Interviewer: How does a binder grip a patch of helices and loops where small alanines and serines lie among larger hydrophobic side chains? That is the problem posed by our target, a Ner winged helix-turn-helix DNA-binding domain-containing protein from Gammaproteobacteria.

The target sequence is: MDQQTHFQIRKDNGDLKDEFILAALKSSGWTYSTLGEAHGLGKTTLRNAIRSNWPKGEDIIAAAIGMPADAIWPSRFPRREAKRG

The starting binder, a nanobody, is: QVQLVESGGGLVQPGGSLRLSCAASGFTISDYNMTWVRQAPGKGPEWIAVINKLGLIIRTDSTKGRFTISRDNAKNTLYLQMTSLKPEDTALYYCAKTSYSRDGKFQRYRGPGTQVTVSS

Here is the predicted structure of the unmutated complex.
């Protein structure tokens, strides 16, 4: 069983750091490019679009790594939870 | 056939500890992202932690480090070690296998869960 290294993985606002999101994707078998292509998106669309509040892109990434989007980007979720109900 | 069976729940006093187990059959747990989720009565599901194929662990901040996910690949079993239990931890706890098909469909299979009740 691999032991996880104890690094800070979150920004000051609580969101996962971008490099840890990518590490979680890669360790789950994806790149932004291959995941985007699986959804009919351009090679760079998923990476570029997630830096702005785009719930569809956030949910694609969340599903691919096995975490809910609100655990990845808690800072975005007051707005999204009002929309979700 | 895929099966997940949780065990180790029960009634425990505040401040106590429990280790939950999730025995998997029909697939190899180290090939998938594995999670623990809890659901308190009348509330939606709350994600606790994930351990992915390569052993990367990410945990919810809401339990403030009191819960630790781990796995034993030889026993094909996922664990959740819970410490310093509080009444607000009372919930049905279940594990889930999550996967993502190449045609964009999210697939999740969960067990029936094990009840944890923290009460004096």
């Amino acid at each position: 069983m691999d032991q996880q290294t104890h690094f800070q993985i979150r920004k000051d606002n609580g969101d996962l750091k971008d490099e840890f999101i990518l590490a979680a994707l890669k360790s789950s078998g994806w790149t932004y490019s291959t995941l985007g292509e699986a959804h009919g998106l351009g090679k760079t669309t998923l990476r570029n679009a997630i830096r702005s509040n785009w719930p569809k892109g956030e949910d694609i990434i969340a599903a691919a790594i096995g975490m809910p989007a609100d655990a990845i980007w808690p800072s975005r979720f007051p707005r999204r939870e009002a929309k979700r109900g | 056939q895929v099966q997940l069976v949780e065990s180790g729940g029960g009634l425990v006093q505040p401040g106590g500890s429990l280790r939950l187990s999730c025995a998997a059959s029909g697939f190899t747990i180290s090939d998938y992202n594995m999670t623990w989720v809890r659901q308190a009565p009348g509330k939606g599901p709350e994600w606790i932690a994930v351990i992915n194929k390569l052993g990367l662990i990410i945990r919810t901040d809401s339990t403030k480090g009191r819960f630790t996910i781990s796995r034993d690949n030889a026993k094909n079993t996922l664990y959740l070690q819970m410490t310093s239990l509080k009444p607000e931890d009372t919930a049905l706890y279940y594990c889930a296998k999550t996967s993502y098909s190449r045609d964009g469909k999210f697939q999740r299979y969960r067990g029936p869960g094990t009840q944890v009740t923290v009460s004096s």

Designer: It has to fit the nonpolar surface while satisfying the polar groups it buries. Every structure and effect on binding here is computed, not measured. Numbering runs sequentially along each chain, without an antibody scheme.

Interviewer: Consider R102W, in the binder's CDR3 loop. Does it raise, lower or preserve predicted binding?

Designer: It lowers it. Arg102 has no stable partner on the target, and with tryptophan the binder finds no reliable pose, so the contacts don't explain the loss. The starting design remains the running best.

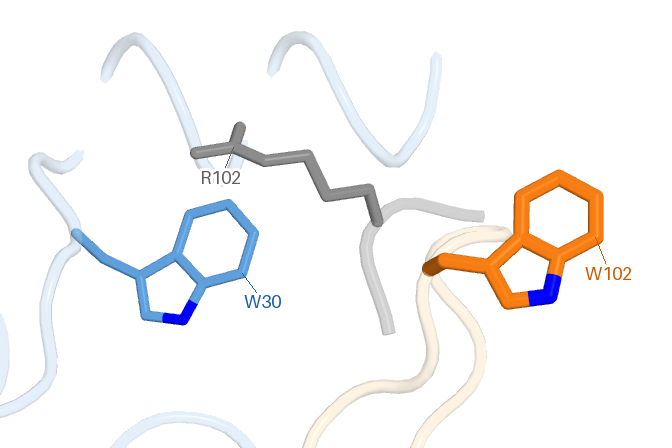
R102W near target Trp30, with the variant laid onto the earlier pose, the old side chain gray, the new one orange and the target blue. Dashes in these pictures mark polar contacts in a single prediction; the text follows the consensus of the predictions, so the two can differ.

Interviewer: Does L54G/T98V/Y100V reduce predicted binding?

Designer: No, it holds. In CDR2, Gly54 trades leucine's packing on target Ser27 for a backbone hydrogen bond. In CDR3, Val98 rests on target Gly66, which threonine only grazes. Tyr100 covers target Trp30, Leu35, His39, Ala63 and Ala64, while valine keeps just Ala63. Gains and losses may cancel, and the set isn't kept.

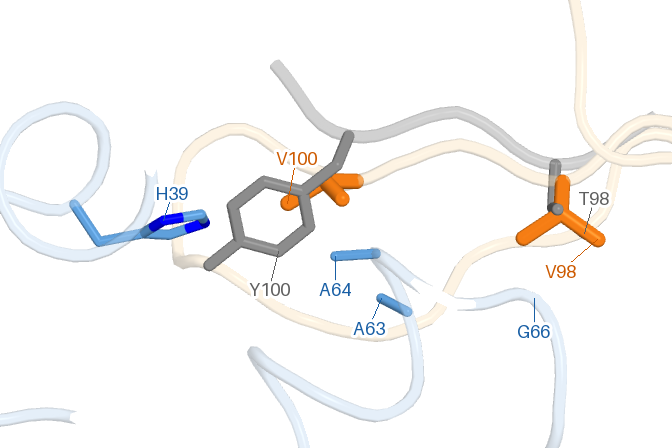
Y100V and T98V with target His39, Ala63, Ala64 and Gly66, the old binder laid onto the new pose.

Interviewer: Is L56M, in CDR2, predicted to strengthen or weaken binding?

Designer: To strengthen it, and it becomes the running best. Leu56 touches only target Ala24, whereas methionine also reaches Phe20, Ala23 and Ser27. A longer nonpolar side chain probably covers this helix better. Binder Leu54 and Asp61 also gain hydrogen bonds, to target Ser27 and His6 respectively.

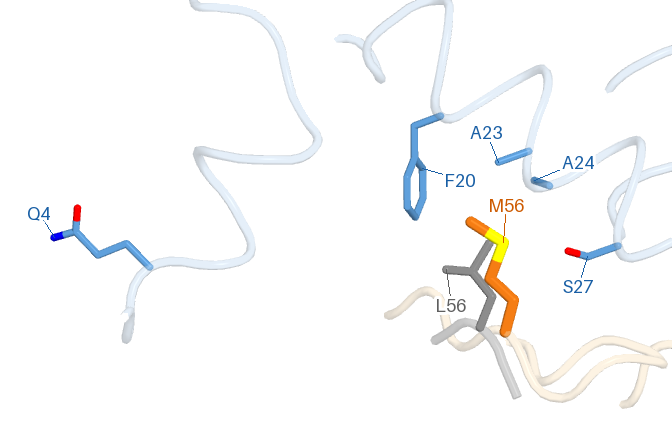
L56M with target Phe20, Ala23, Ala24 and Ser27.

Interviewer: Is I58L expected to bind less or more avidly than the running best?

Designer: Less avidly. Ile58, in CDR2, lies against target Phe20 and Met67. Leucine keeps Met67 but exchanges Phe20 for Leu16. Moving the side chain's branch may spoil the fit in this setting.

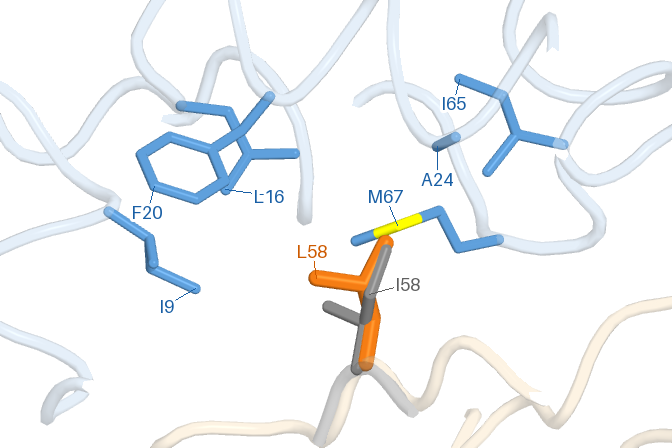
I58L with target Leu16, Phe20 and Met67.

Interviewer: Would V50L make a stronger or weaker candidate?

Designer: Weaker, by prediction. Val50, in CDR2, sits against the target loop at Gly66 and Met67, and leucine retains only Met67. The pose shifts, binder Asn33 loses its hydrogen bond to the backbone of target Ala64, and binder Leu54 and Met56 lose contacts with target Ser27. There seems to be little spare room here.

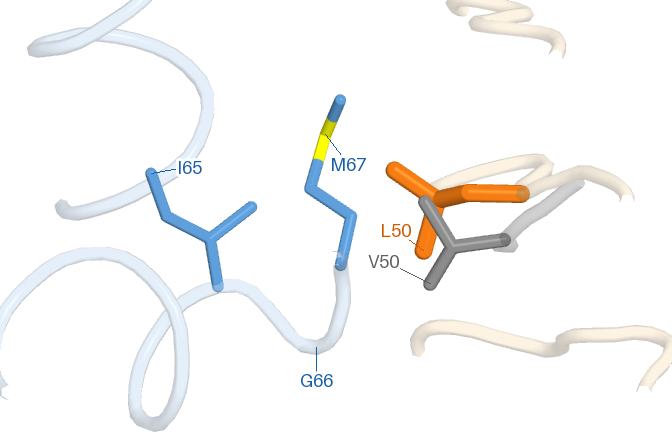
V50L with target Ile65, Gly66 and Met67.

Interviewer: In what direction, if any, would L54K move predicted binding?

Designer: It stays put. Lysine, like leucine, rests on target Ser27 and bonds to it backbone to backbone, which may explain why the side chain matters little. Binder Lys53 adds a hydrogen bond to the backbone of target Ser28 without evident benefit, so Leu54 stays.

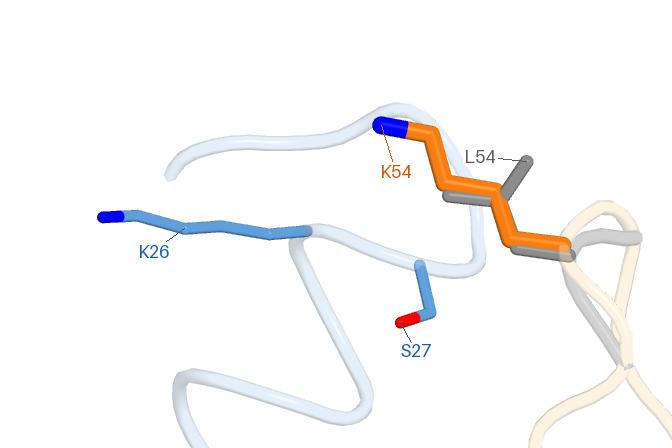
L54K with target Lys26 and Ser27.

Interviewer: Consider Y100W. What does it do to modelled binding?

Designer: It lowers it sharply. Tyr100 lies among target Trp30, Leu35, His39, Ala63 and Ala64, and hydrogen-bonds to His39. With tryptophan, no dependable pose emerges. The larger double ring may not fit between these helices.

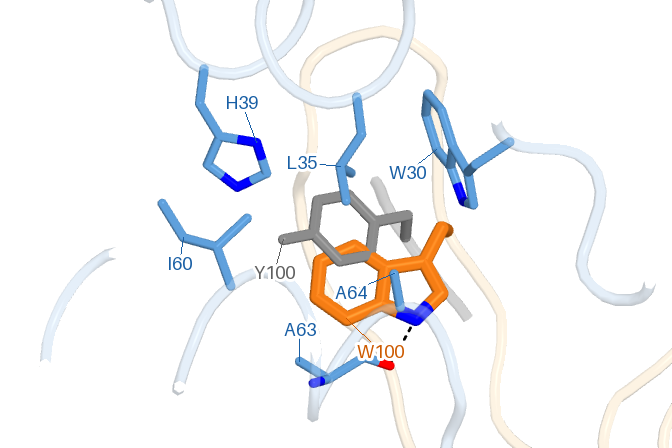
Y100W with target Trp30, Leu35, His39, Ala63 and Ala64.

Interviewer: Does L54W/Y100I/F106R reduce predicted binding?

Designer: Yes, greatly. In the running best, Leu54 meets target Ser27, Tyr100 occupies the patch beside target Trp30, and Phe106, in CDR3, touches target Ala63. The variant can't be placed with confidence, and no single swap can be blamed.

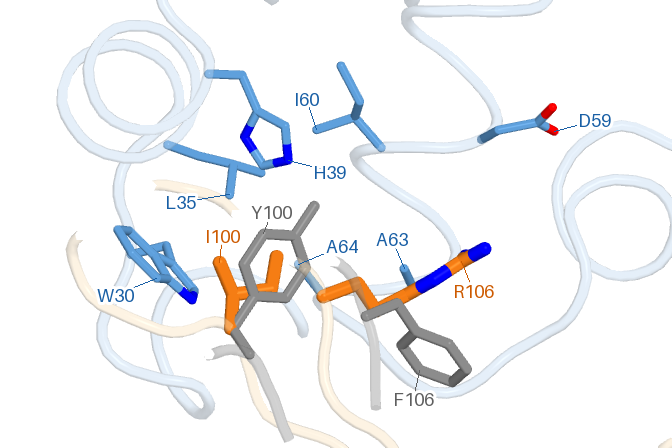
Y100I and F106R with target Trp30, His39, Asp59 and Ala63.

Interviewer: Is N52T, in CDR2, predicted to strengthen or weaken binding?

Designer: To strengthen it, so it is carried forward with Met56. In the running best, Asn52 only leans on target Ser27. Threonine keeps that contact and adds a hydrogen bond, perhaps because its hydroxyl sits at a suitable distance from the serine. Binder Asn33 also settles against target Ser28, though binder Tyr100 leaves target Leu35.

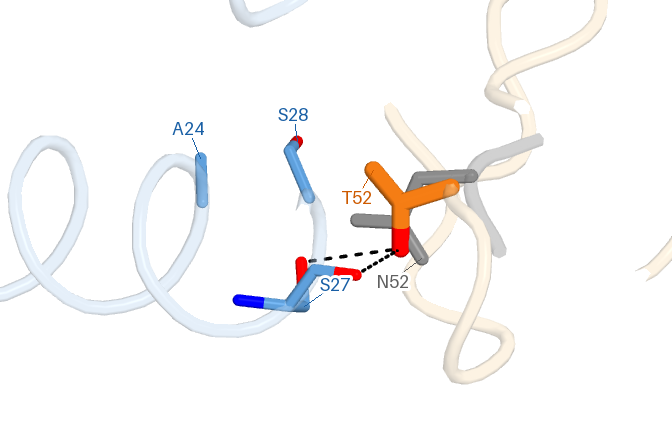
N52T with target Ala24, Ser27 and Ser28.

Interviewer: Is Y100V alone expected to bind less or more avidly than this new running best?

Designer: About equally, so it isn't adopted at this step. Valine keeps target His39, Ala63 and Ala64, but gives up Trp30 and the hydrogen bond tyrosine now makes to the backbone of target Ile60. A compact hydrophobic side chain apparently suffices.

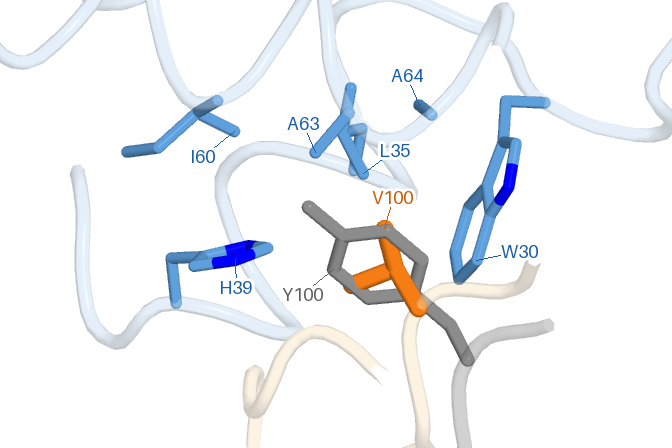
Y100V with target Trp30, His39, Ile60, Ala63 and Ala64.

Interviewer: Would V50W be a stronger or weaker candidate?

Designer: Far weaker, the prediction says. Val50 now touches just target Gly66, while tryptophan reaches Ala24, Ile65 and Met67 and hydrogen-bonds to the Ile65 backbone. But the binder's CDR1 pays: Asn33 loses its packing on target Ser28 and its bond to target Ala64, and Thr35 comes off target Gly66. As with leucine, added bulk seems to disrupt neighbouring contacts.

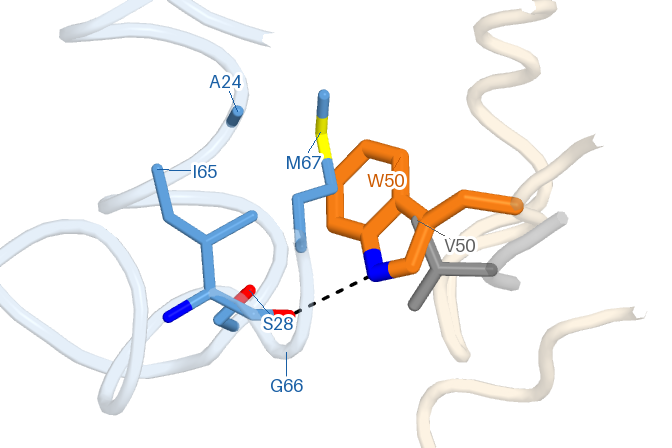
V50W with target Ala24, Ile65, Gly66 and Met67.

Interviewer: Which way, if any, would I58L/Y100V/F106R move predicted binding?

Designer: Upward, and all three swaps join the running best. Leu58 keeps target Met67 but loses Phe20. Val100 holds target Trp30, Ala63 and Ala64, giving up His39 and the Ile60 bond. Arg106 lies on target Ala63, as phenylalanine does. Binder Gly104 gains a backbone hydrogen bond with target Ala38, so CDR3 may sit better. In earlier steps I58L alone is worse and Y100V neutral, and F106R is never isolated, so the credit belongs to the combination.

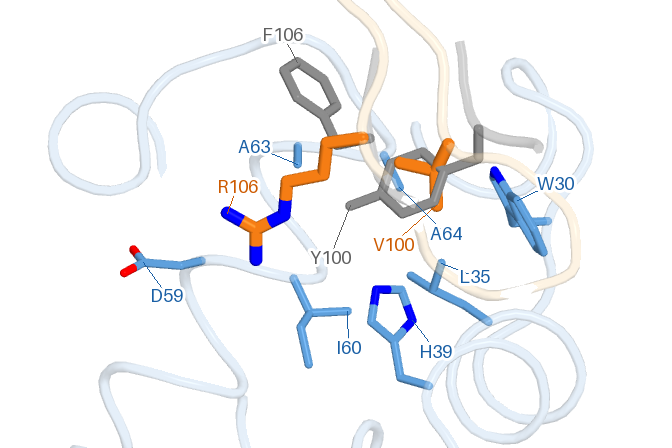
Y100V and F106R with target Trp30, His39, Asp59, Ala63 and Ala64.

Interviewer: Consider S101A. Does it raise, lower or preserve computed binding?

Designer: It preserves it. Either residue at this CDR3 position merely brushes target Trp30 and Ala38, so the hydroxyl probably contributes little. Ser101 stays.

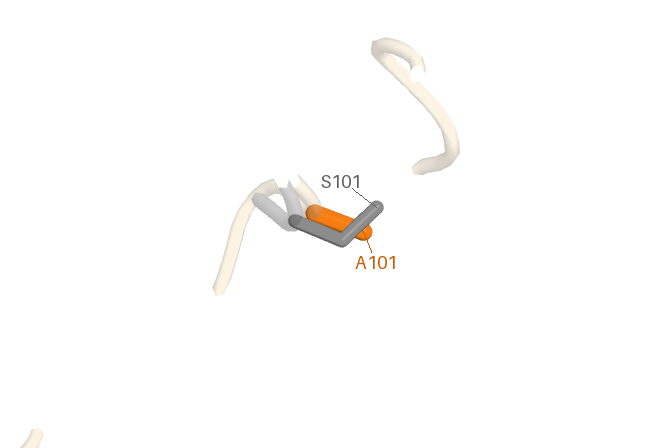
S101A, with no target residue close enough to draw.

Interviewer: Does M56F reduce predicted binding?

Designer: No, it holds. Met56 now covers target Ala23 and Ala24, and phenylalanine adds Phe20. Both reach farther than leucine and seem to suit this nonpolar helix face about equally. Methionine remains.

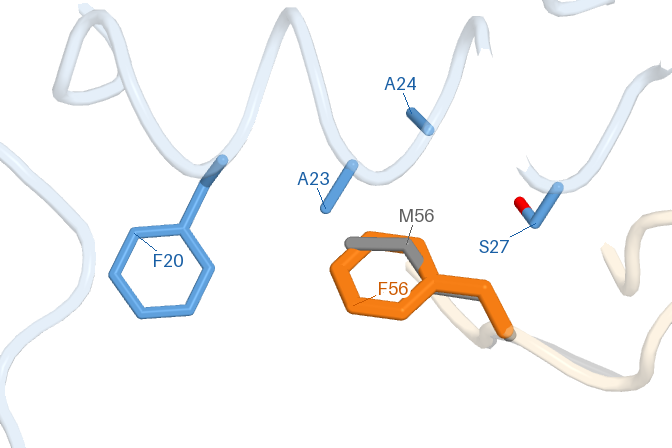
M56F with target Phe20, Ala23, Ala24 and Ser27.

Interviewer: Is N33R, in CDR1, predicted to strengthen or weaken binding?

Designer: To weaken it severely. Asn33 nestles against target Ser28 and hydrogen-bonds to it and to the backbone of Ala64 and Ile65. Arginine yields no trustworthy pose. A long, charged side chain probably can't replace a short amide bridging these helices.

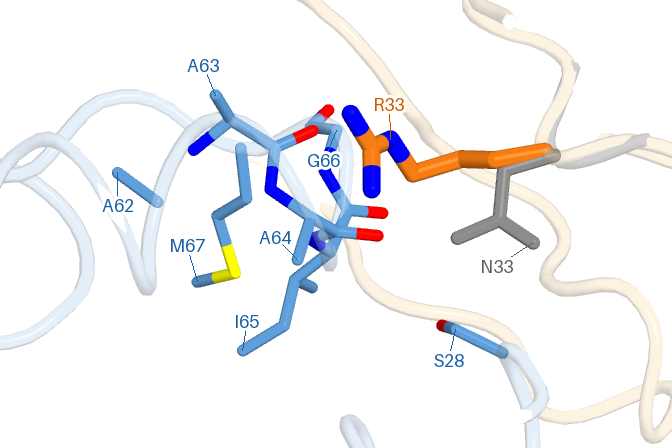
N33R with target Ser28, Ala64, Ile65 and Gly66, the variant laid onto the earlier pose.

Interviewer: Is R102M expected to bind less or more avidly than the running best?

Designer: About equally. Arg102 skims target Ala38, while methionine lies against target Trp30. This position seems peripheral, with little to gain from the added contact, and arginine stays.

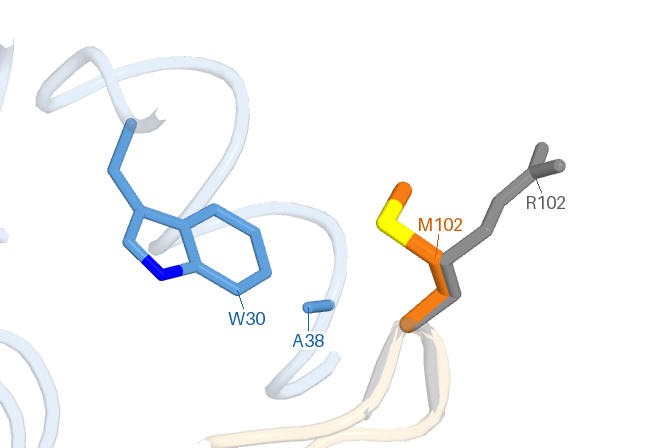
R102M with target Trp30 and Ala38.

Interviewer: Would G104H be a stronger or weaker candidate?

Designer: Weaker, as modelled. The backbone of Gly104 hydrogen-bonds to target Ala38 and His39. Histidine makes no lasting contact, and binder Val100 loses target Ala63. Glycine may allow a bend or close approach that a side chain hinders.

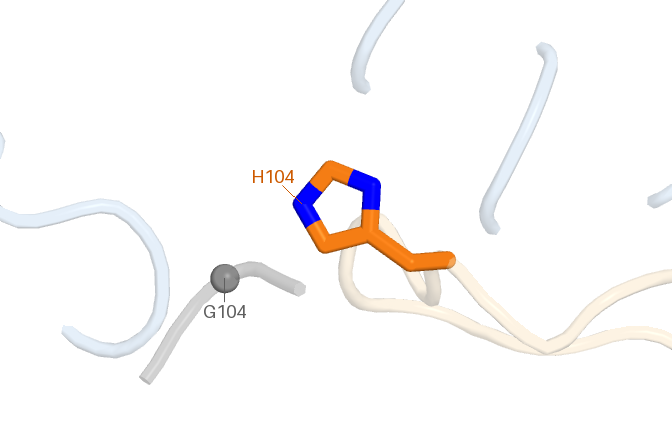
G104H, with the old binder laid onto the new pose and no target residue close enough to draw.

Interviewer: In what direction, if any, would K53N/M56F/R102I move predicted binding?

Designer: Steeply downward. Asn53, in CDR2, touches target Ser28 as lysine does. Phe56 keeps target Ala23 and Ala24 and adds Ser27. Ile102 grazes target Ala38, like arginine, and also Trp30. These contacts don't explain the drop. M56F alone is neutral, which points to the other swaps or to the combination.

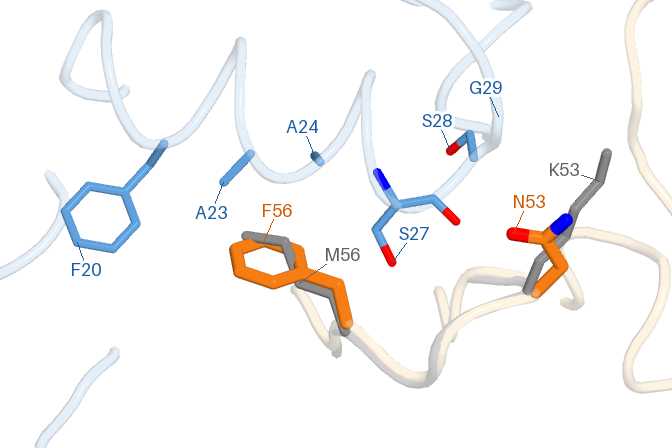
M56F and K53N with target Ala23, Ala24, Ser27 and Ser28.

Interviewer: Which design is best overall?

Designer: The one carrying N52T/L56M/I58L/Y100V/F106R. It is predicted to bind far better than the start, with a confidently modelled interface.

Its sequence is: QVQLVESGGGLVQPGGSLRLSCAASGFTISDYNMTWVRQAPGKGPEWIAVITKLGMILRTDSTKGRFTISRDNAKNTLYLQMTSLKPEDTALYYCAKTSVSRDGKRQRYRGPGTQVTVSS

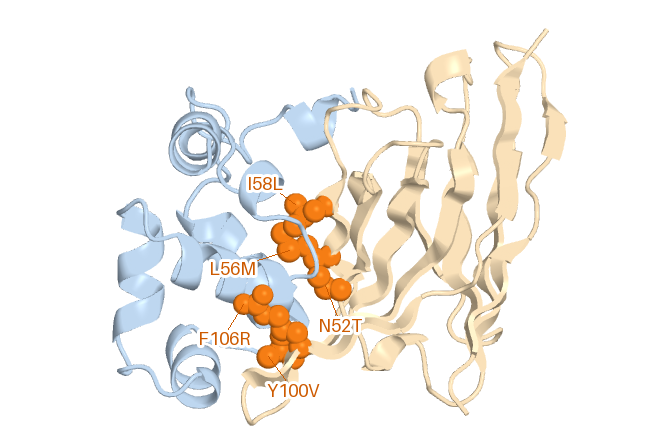
The whole final complex, with the target pale blue, the binder pale orange and the side chains that differ from the start as orange spheres.

Interviewer: So what does this target want from a binder?

Designer: The predictions favor compact side chains at the centre. Short polar ones, Asn33 and Thr52, hydrogen-bond to target Ser28 and Ser27 respectively, while Thr35 and Val50 fit against target Gly66. Around them, the binder does well with methionine or phenylalanine at 56, over target Ala23 and Ala24. Its framework places Trp47 on target Met67, Pro68 and Ala71 and pairs Asp61 with target Arg10, though no swap tests either.

In CDR3, the predictions favor Val100 over target Trp30, Ala63 and Ala64, in combination with Leu58 and Arg106, and glycine at 104 for its backbone bonds. They disfavor extra bulk at binder position 50, arginine at 33, histidine at 104, and tryptophan at 100 or 102.